# Mutating a nanobody against a cyanovirin-N domain-containing protein

The target is a cyanovirin-N domain-containing protein from Cyanophyceae.

Target sequence: MGQAVTGASINVDRCSIRRASERSVNFTYYLGQMKINAQAHCWDNTWTSFHDGVTHSPRSTATQNMLNFVCDGNPGNTGANDTAFVFAPPSNVRTYPNGPILCTVRSRQTINLYGNQGNWFYTDVCGGMGMIHSSQIRF

Starting nanobody, numbered sequentially along the chain: EVQLVESGGGLVQAGESLRLSCAASGSTSSIFKMGWYRQPPGKQREGVAAIMKRGTTYYAESVKGRFAISKANAKNTVYLQMNSLRPEDTAVYYCKVLAGLTAYWGQGTQVTVSS

Predicted starting complex, target first:
């Protein structure tokens, strides 16, 4: 994708790209060697890094190319067919692994999954993107 | 250096259709997103629809199912098909084009929907 304003290279993990909603796409990119999990907001032309919750606007050709790449694609994959069952509520959904609680799932229900980082799975059950530990779900 | 020419506005009755066109010229190779915004009387400009270089489309909730955005790549032209028009769709409609890090705006075309 080129270099960020700081001169660090930007590379998108093509296999990480998952459409999360009509206007949003989850993806992983590397800023130099730093791995960043993020959600693109394709209507607003911004993205939010999950590790700190900060929303960014592109200020370089590289970051605009990143957004264009993740937002302007046919999701030729199975899409959001990844699901799991919350089998023993209450189950906390957190903003990042072991982080603050975003919401608590209080009923047995099926939830959508949008990929994972280790044992932590991305889900939108709280109305926004959060993470749930694999011990709380069954596939 | 992108120039935009809009056309297709006018006065119509509620329930009728209009098609807006926006032709881009000049340094068009870096265009990655084309779309439409509107400014209703006495309100802020709001986004209506957008289409990206590869054809991915985005719509405001208020127009979804009634409006369709499309483009003709060979002509660098974006179209907005507006069906089932309502009086609340009355606005000045602006073409917007994103090229590189620069936004370009058309001059606007008036759409008036009478009840």
């Amino acid at each position: 994708m080129g270099q960020a304003v700081t001169g660090a290279s930007i590379n998108v993990d093509r296999c990480s790209i998952r459409r999360a909603s009509e206007r949003s796409v989850n993806f992983t990119y590397y800023l130099g060697q730093m791995k960043i999990n993020a959600q693109a907001h394709c209507w607003d032309n911004t993205w939010t890094s999950f590790h700190d919750g900060v929303t960014h606007s592109p200020r370089s050709t590289a970051t605009q190319n990143m957004l264009n790449f993740v937002c302007d694609g046919n999701p030729g994959n199975t899409g959001a067919n990844d699901t799991a069952f919350v089998f023993a509520p209450p189950s906390n959904v957190r903003t990042y692994p072991n982080g603050p609680i975003l919401c608590t799932v209080r009923s047995r229900q099926t939830i959508n999954l949008y990929g994972n980082q280790g044992n932590w799975f991305y889900t939108d059950v709280c109305g926004g993107m959060g993470m749930i530990h694999s011990s709380q779900i069954r596939f | 250096e992108v120039q935009l020419v809009e056309s297709g506005g006018g006065l119509v009755q509620a329930g009728e259709s209009l098609r807006l066109s926006c032709a881009a010229s000049g340094s068009t190779s870096s265009i990655f997103k084309m779309g439409w915004y509107r400014q209703p009387p006495g309100k802020q400009r709001e986004g209506v629809a957008a289409i990206m270089k590869r054809g991915t489309t985005y719509y405001a909730e208020s127009v979804k199912g009634r409006f369709a955005i499309s483009k003709a790549n060979a002509k660098n032209t974006v179209y907005l098909q507006m069906n089932s028009l309502r009086p609340e769709d009355t606005a000045v409609y602006y073409c917007k084009v994103l090229a590189g890090l620069t936004a370009y705006w058309g001059q606007g075309t008036q759409v008036t929907v009478s009840s």

All structures and effects on binding described here are computed predictions, not measurements.

## Trial 1: F32→M and L101→W

The binder's F32, in CDR1, rests against target helix residues Q64 and N68, while its L101, in CDR3, touches target S60. With methionine and tryptophan in their places, predicted binding is reduced.

The variant cannot be placed reliably on the target. Losing the ring at 32 or adding bulk at 101 could be responsible. The starting design remains the parent sequence, on which the next mutations are made.

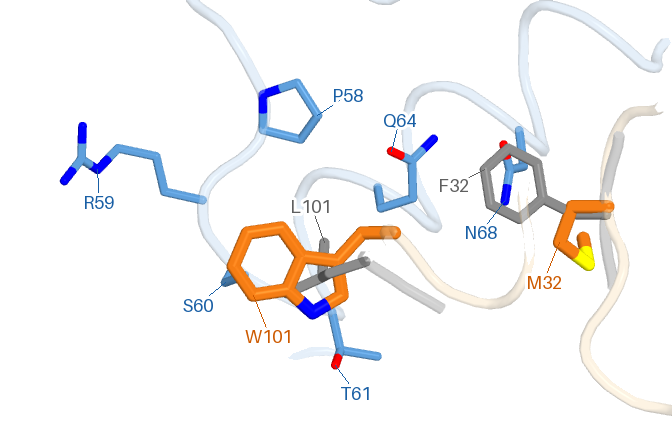
F32→M and L101→W, with old side chains in gray, new ones in orange, and target residues including S60, Q64 and N68 in blue. In every panel, a dashed line is a polar contact in that particular model; a bond that most other predictions lack is treated as absent in the text.

## Trial 2: M52→G and L101→T

Glycine replaces M52 in CDR2, which lies against target C71 and D72, and threonine replaces L101 beside target S60. The pair is computed to be strongly unfavorable, so the parent sequence stays.

No dependable binding geometry emerges. Both mutations remove nonpolar surface, and glycine may also loosen CDR2, but their effects cannot be separated.

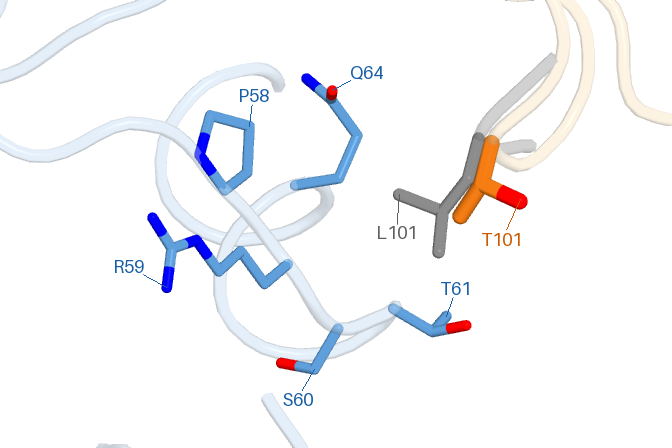
L101→T laid onto the parent's pose, near target P58, R59, S60 and Q64.

## Trial 3: R54→F and Y58→K

In CDR2, R54 touches target D72 and hydrogen-bonds to it through its own backbone. The binder's Y58 sits among target E22, R23, C42 and W43 and hydrogen-bonds to the backbone of C71. Predicted binding is sharply reduced by the two mutations, which are discarded.

The variant's placement is uncertain. Lysine may be a poor substitute for a ring between the target's aromatic W43 and positive R23, though this trial does not isolate it.

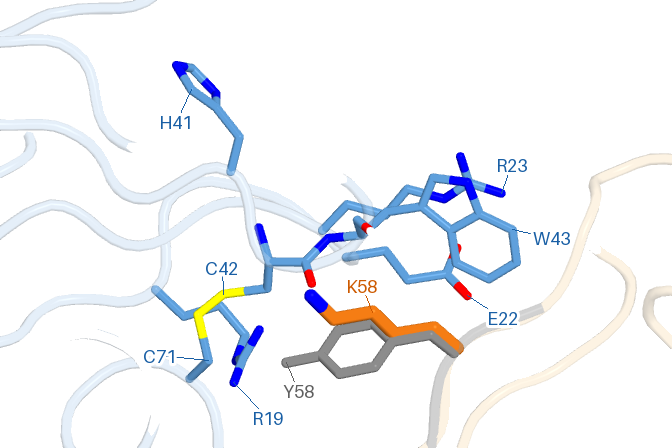
Y58→K laid onto the parent's pose, among target E22, R23, C42, W43 and C71.

## Trial 4: F32→Y

This mutation adds a hydroxyl to the CDR1 ring that meets target Q64 and N68. Predicted binding is essentially unchanged, and F32 is retained.

The tyrosine keeps target N68, loses Q64 and reaches D72 with a hydrogen bond. Elsewhere, binder M52 and A60 gain contacts with target N68 and W43, respectively. These gains may merely offset the lost contact and the cost of taking a hydroxyl out of water.

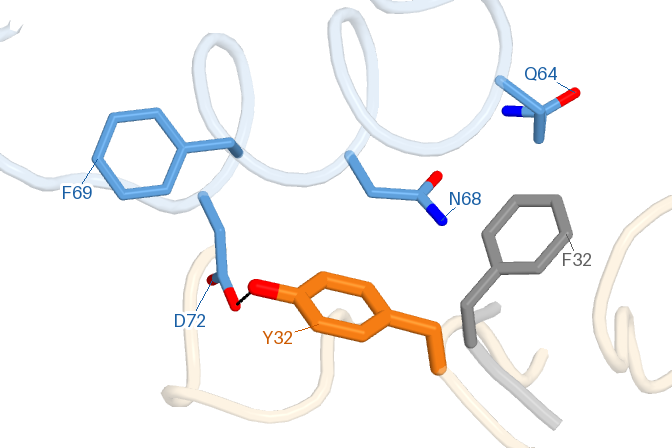
F32→Y beside target Q64, N68, F69 and D72.

## Trial 5: T57→R

T57 lies in CDR2 and makes no persistent contact with the target. Arginine leaves predicted binding about the same and is not adopted.

The longer side chain finds no steady partner either, which probably explains the indifference.

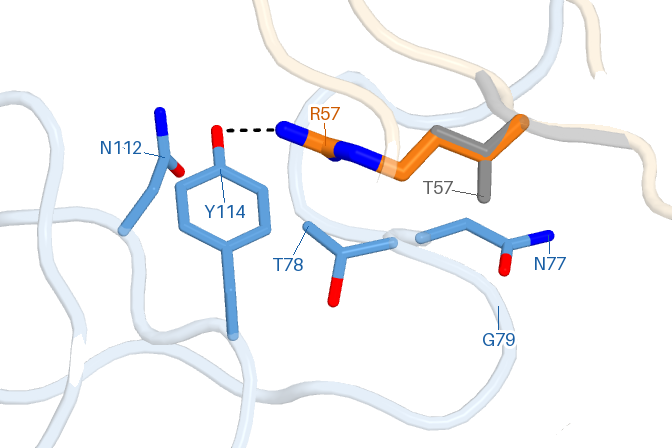
T57→R with the parent laid onto the new pose, showing target N77, T78, G79, N112 and Y114.

## Trial 6: T56→K and Y58→F

T56 in CDR2 touches and hydrogen-bonds to target D72. It becomes lysine, while binder Y58 loses the hydroxyl that bonds to the backbone of target C71. Predicted binding is roughly unchanged, so the parent sequence stands.

The new F58 still lies against target R23, C42 and W43. Binder K56 touches target D72 without the hydrogen bond and brings its positive charge near target R19. Both mutations could be neutral, or a gain from one could mask a loss from the other.

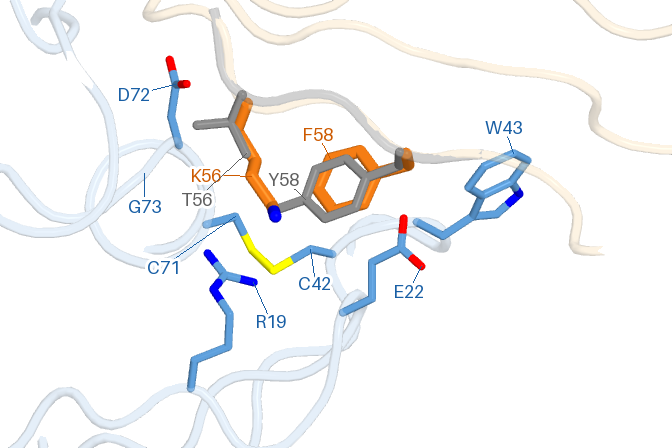
T56→K and Y58→F with the parent laid onto the new pose, near target R19, C42, W43 and D72.

## Trial 7: T56→L

Leucine alone replaces the CDR2 threonine that hydrogen-bonds to target D72. The mutation is computed to be unfavorable and is dropped.

There is no trustworthy pose to inspect. A branched, nonpolar side chain plausibly suits the acidic D72 poorly, whereas lysine, which also gives up the hydrogen bond, at least offers an opposite charge.

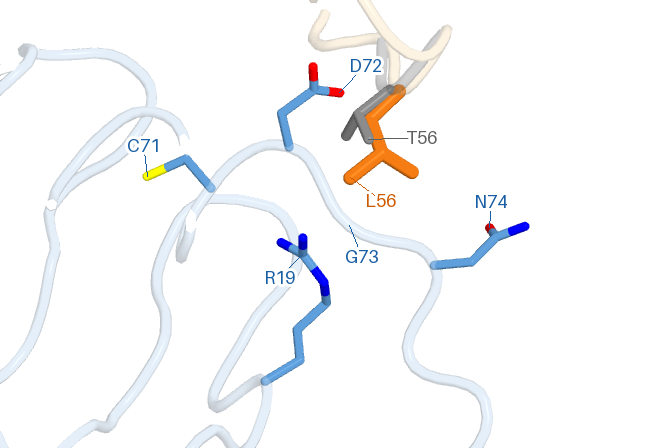
T56→L laid onto the parent's pose, near target R19, C71, D72 and G73.

## Trial 8: M52→F and T56→N

Both CDR2 residues touch target D72, and M52 also meets target C71. Swapping in phenylalanine and asparagine reduces predicted binding, and neither is kept.

The modelled complex is too uncertain to assign contacts. Asparagine is polar but may not reproduce threonine's geometry, or the rigid ring at 52 may fit poorly alongside it.

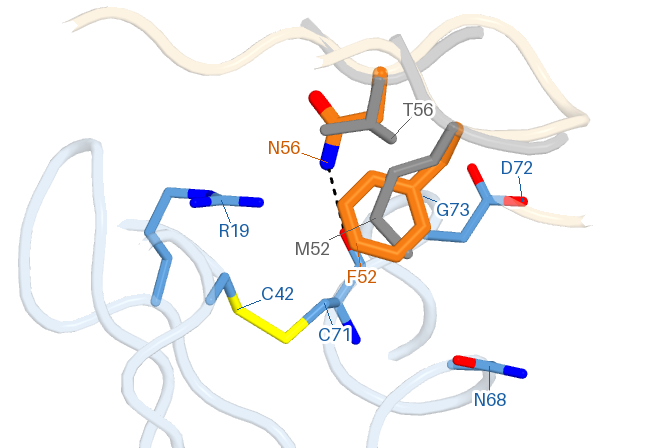
M52→F and T56→N near target R19, N68, C71 and D72.

## Trial 9: F32→N and Y58→D

Two binder rings give way to small polar groups: F32, against target Q64 and N68, and Y58, in the patch around target W43. The combination is computed to be unfavorable, leaving the parent sequence in place.

No reliable arrangement is found. Lost aromatic surface is a likely cause, and aspartate might also be repelled by target E22.

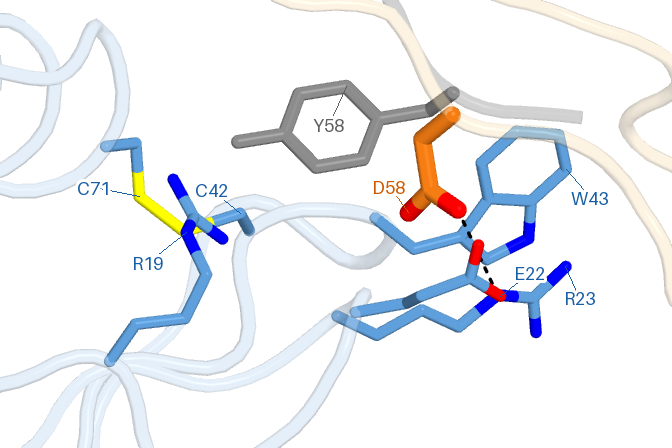
Y58→D among target E22, R23, C42, W43 and C71.

## Trial 10: A50→D and M52→Y

In CDR2, A50 only grazes target W43, while M52 contacts target C71 and D72. With aspartate and tyrosine here, predicted binding is about level, and the pair is not carried forward.

Each new residue keeps its predecessor's contacts, so position 52 can apparently accommodate a ring. However, binder K33 loses its hydrogen bond to the backbone of target C42, perhaps cancelling any gain.

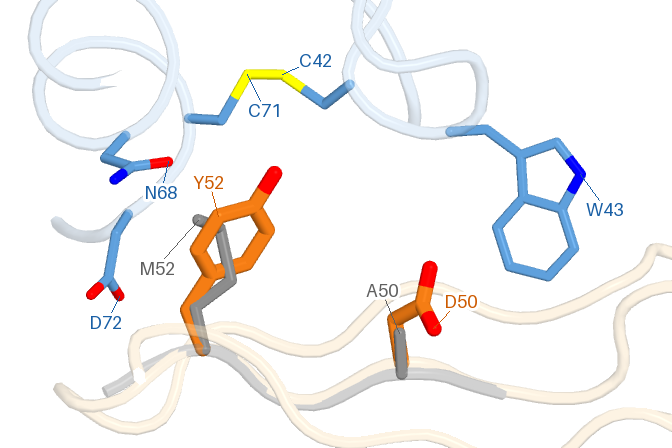
A50→D and M52→Y with the parent laid onto the new pose, near target C42, W43, C71 and D72.

## Trial 11: T56→V and Y58→E

Valine replaces binder T56, a hydrogen-bond partner of target D72, and glutamate replaces binder Y58 beside target E22, R23, C42 and W43. Predicted binding is greatly reduced, and both mutations are set aside.

This variant also lacks a credible pose. Charge of either sign at 58 has now accompanied losses, suggesting a preference for a neutral ring, although a second mutation is present each time.

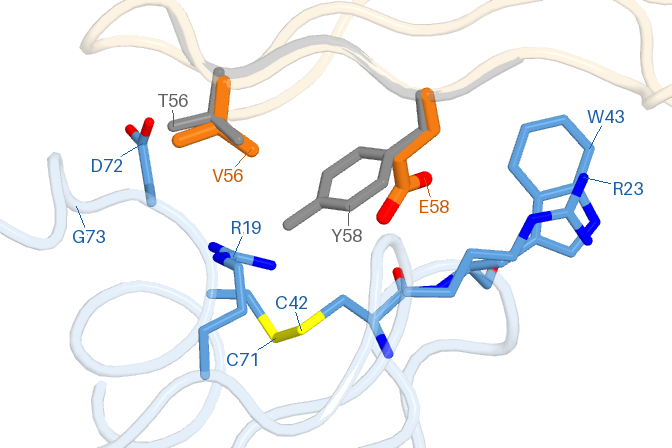
T56→V and Y58→E laid onto the parent's pose, near target R23, C42, W43 and D72.

## Trial 12: R54→F and Y58→F

Phenylalanine replaces two CDR2 residues: R54, against target D72, and Y58, which bonds to the backbone of target C71. Predicted binding is improved, and this variant becomes the parent sequence.

The new F54 keeps both the contact and the backbone hydrogen bond with target D72, so neither requires arginine. Binder F58 holds on to target R23, C42 and W43 but gives up E22 and the bond to C71. These contacts alone do not explain the gain.

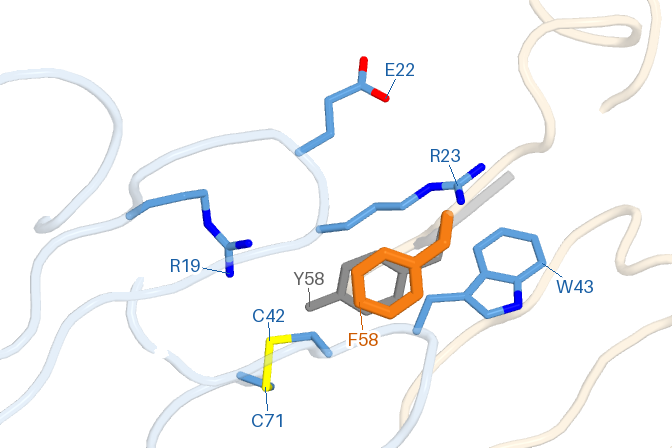
Y58→F among target E22, R23, C42, W43 and C71.

## Trial 13: F58→Y

Binder F58, lying against target R23, C42 and W43, returns to tyrosine while F54 stays. The reversal is computed to be unfavorable, so the parent sequence keeps F58.

Tyrosine makes the same contacts and restores the hydrogen bond to the backbone of target C71. This comparison isolates the hydroxyl, whose burial may cost more than its bond returns.

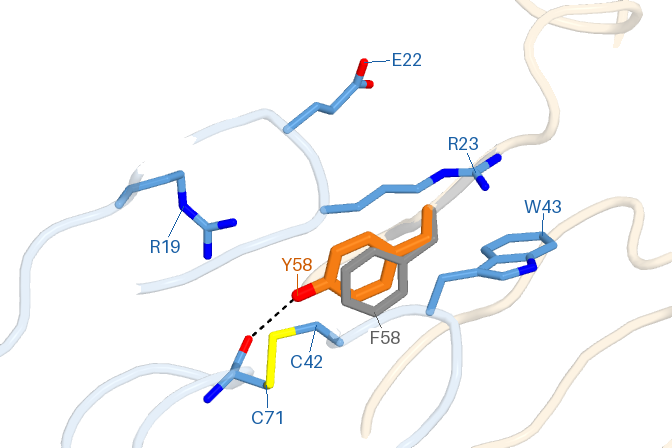
F58→Y with the parent laid onto the new pose, among target R23, C42, W43 and C71.

## Trial 14: Y59→W

Y59 in CDR2 uses its backbone to hydrogen-bond to target R23. Tryptophan is computed to be roughly neutral and is not retained.

The bond persists, as might be expected for a main-chain interaction. Binder Y37 gains a hydrogen bond to target W43, without evident benefit.

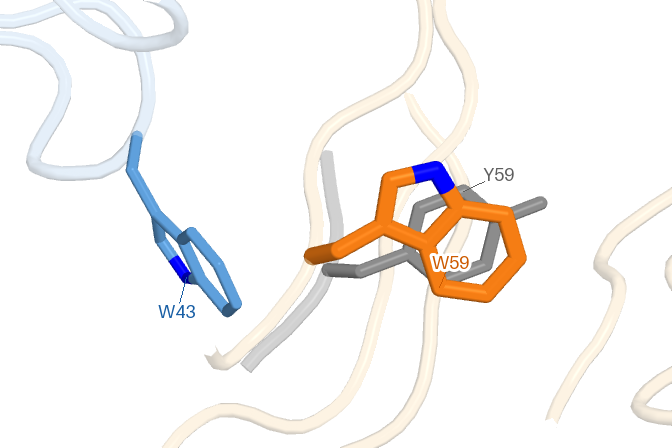
Y59→W shown with target W43.

## Trial 15: F32→H

Histidine replaces the CDR1 phenylalanine resting on target Q64 and N68. The mutation is computed to be favorable and joins the parent sequence.

H32 preserves both contacts and adds a hydrogen bond to target N68, while binder L101 gains contact with target P58. A compact polar ring probably suits these two amide side chains: unlike tyrosine, it forms a hydrogen bond without giving up Q64.

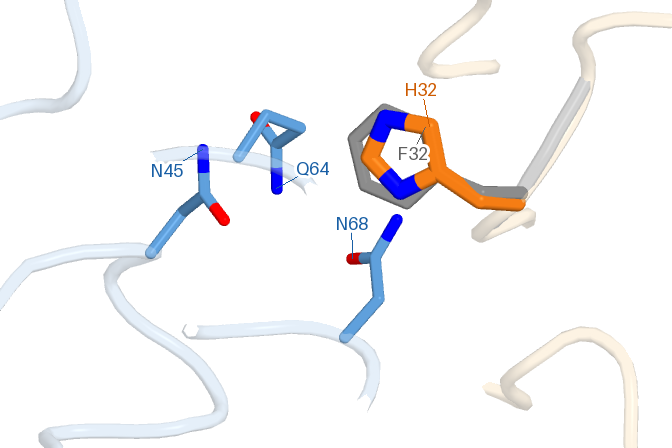
F32→H beside target N45, Q64 and N68.

## Trial 16: Y59→K and L98→E

Lysine replaces binder Y59, whose backbone bonds to target R23, and glutamate replaces L98 in CDR3, which touches target N45. Predicted binding is improved, and both mutations are carried forward.

The backbone of K59 now bonds to target E22 as well as R23, while binder E98 only brushes target W43 and N45. The added bond, or a positive charge near the acidic E22, may help, but neither mutation can be credited alone.

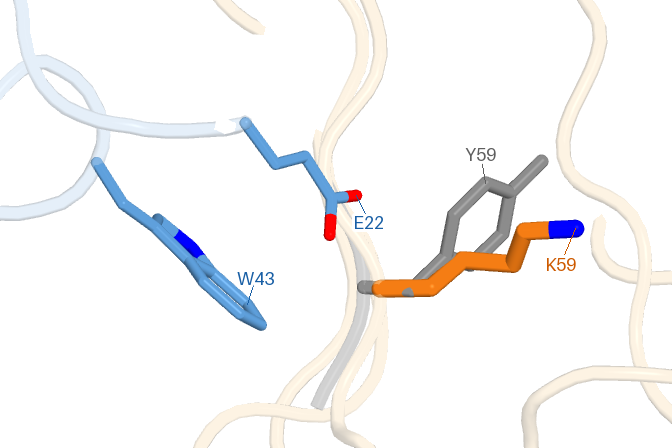
Y59→K shown with target E22 and W43.

## What the target wants from a binder

The best design carries F32→H, R54→F, Y58→F, Y59→K and L98→E. Its predicted binding is greatly improved over the start, though its modelled interface is only moderately confident.

Final sequence: EVQLVESGGGLVQAGESLRLSCAASGSTSSIHKMGWYRQPPGKQREGVAAIMKFGTTFKAESVKGRFAISKANAKNTVYLQMNSLRPEDTAVYYCKVEAGLTAYWGQGTQVTVSS

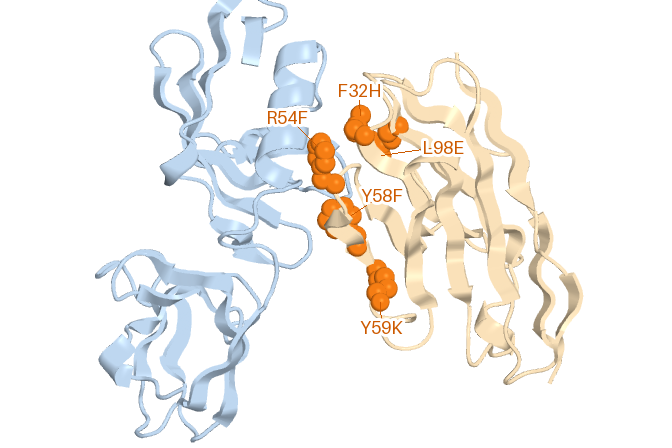
The final complex, with the target pale blue, the binder pale orange and side chains that differ from the start as orange spheres.

The predictions favor an interface centered on CDR2. Binder position 58 prefers a neutral ring against target R23, C42 and W43, with phenylalanine ahead of tyrosine when F54 is present. Binder M52, K53, F54 and T56 gather around target D72, offering backbone hydrogen bonds, sizeable side chains at 52 and 54, and a small hydroxyl-bearing one at 56.

Around this center, a compact polar ring at binder position 32 suits target Q64 and N68. The final model also has binder K59 and K64 engaging target E22, through a backbone bond and a salt bridge respectively. Binder K33 bonds to the backbone of target C42 and W43, and binder L101 lies across target P58, R59, S60 and Q64.

The predictions argue against leucine at 56. With less certainty, because these mutations come in pairs, they also discourage charge at 58, glycine at 52, loss of the ring at 32, and tryptophan or threonine at 101. An extra hydrogen bond does not by itself ensure better predicted binding.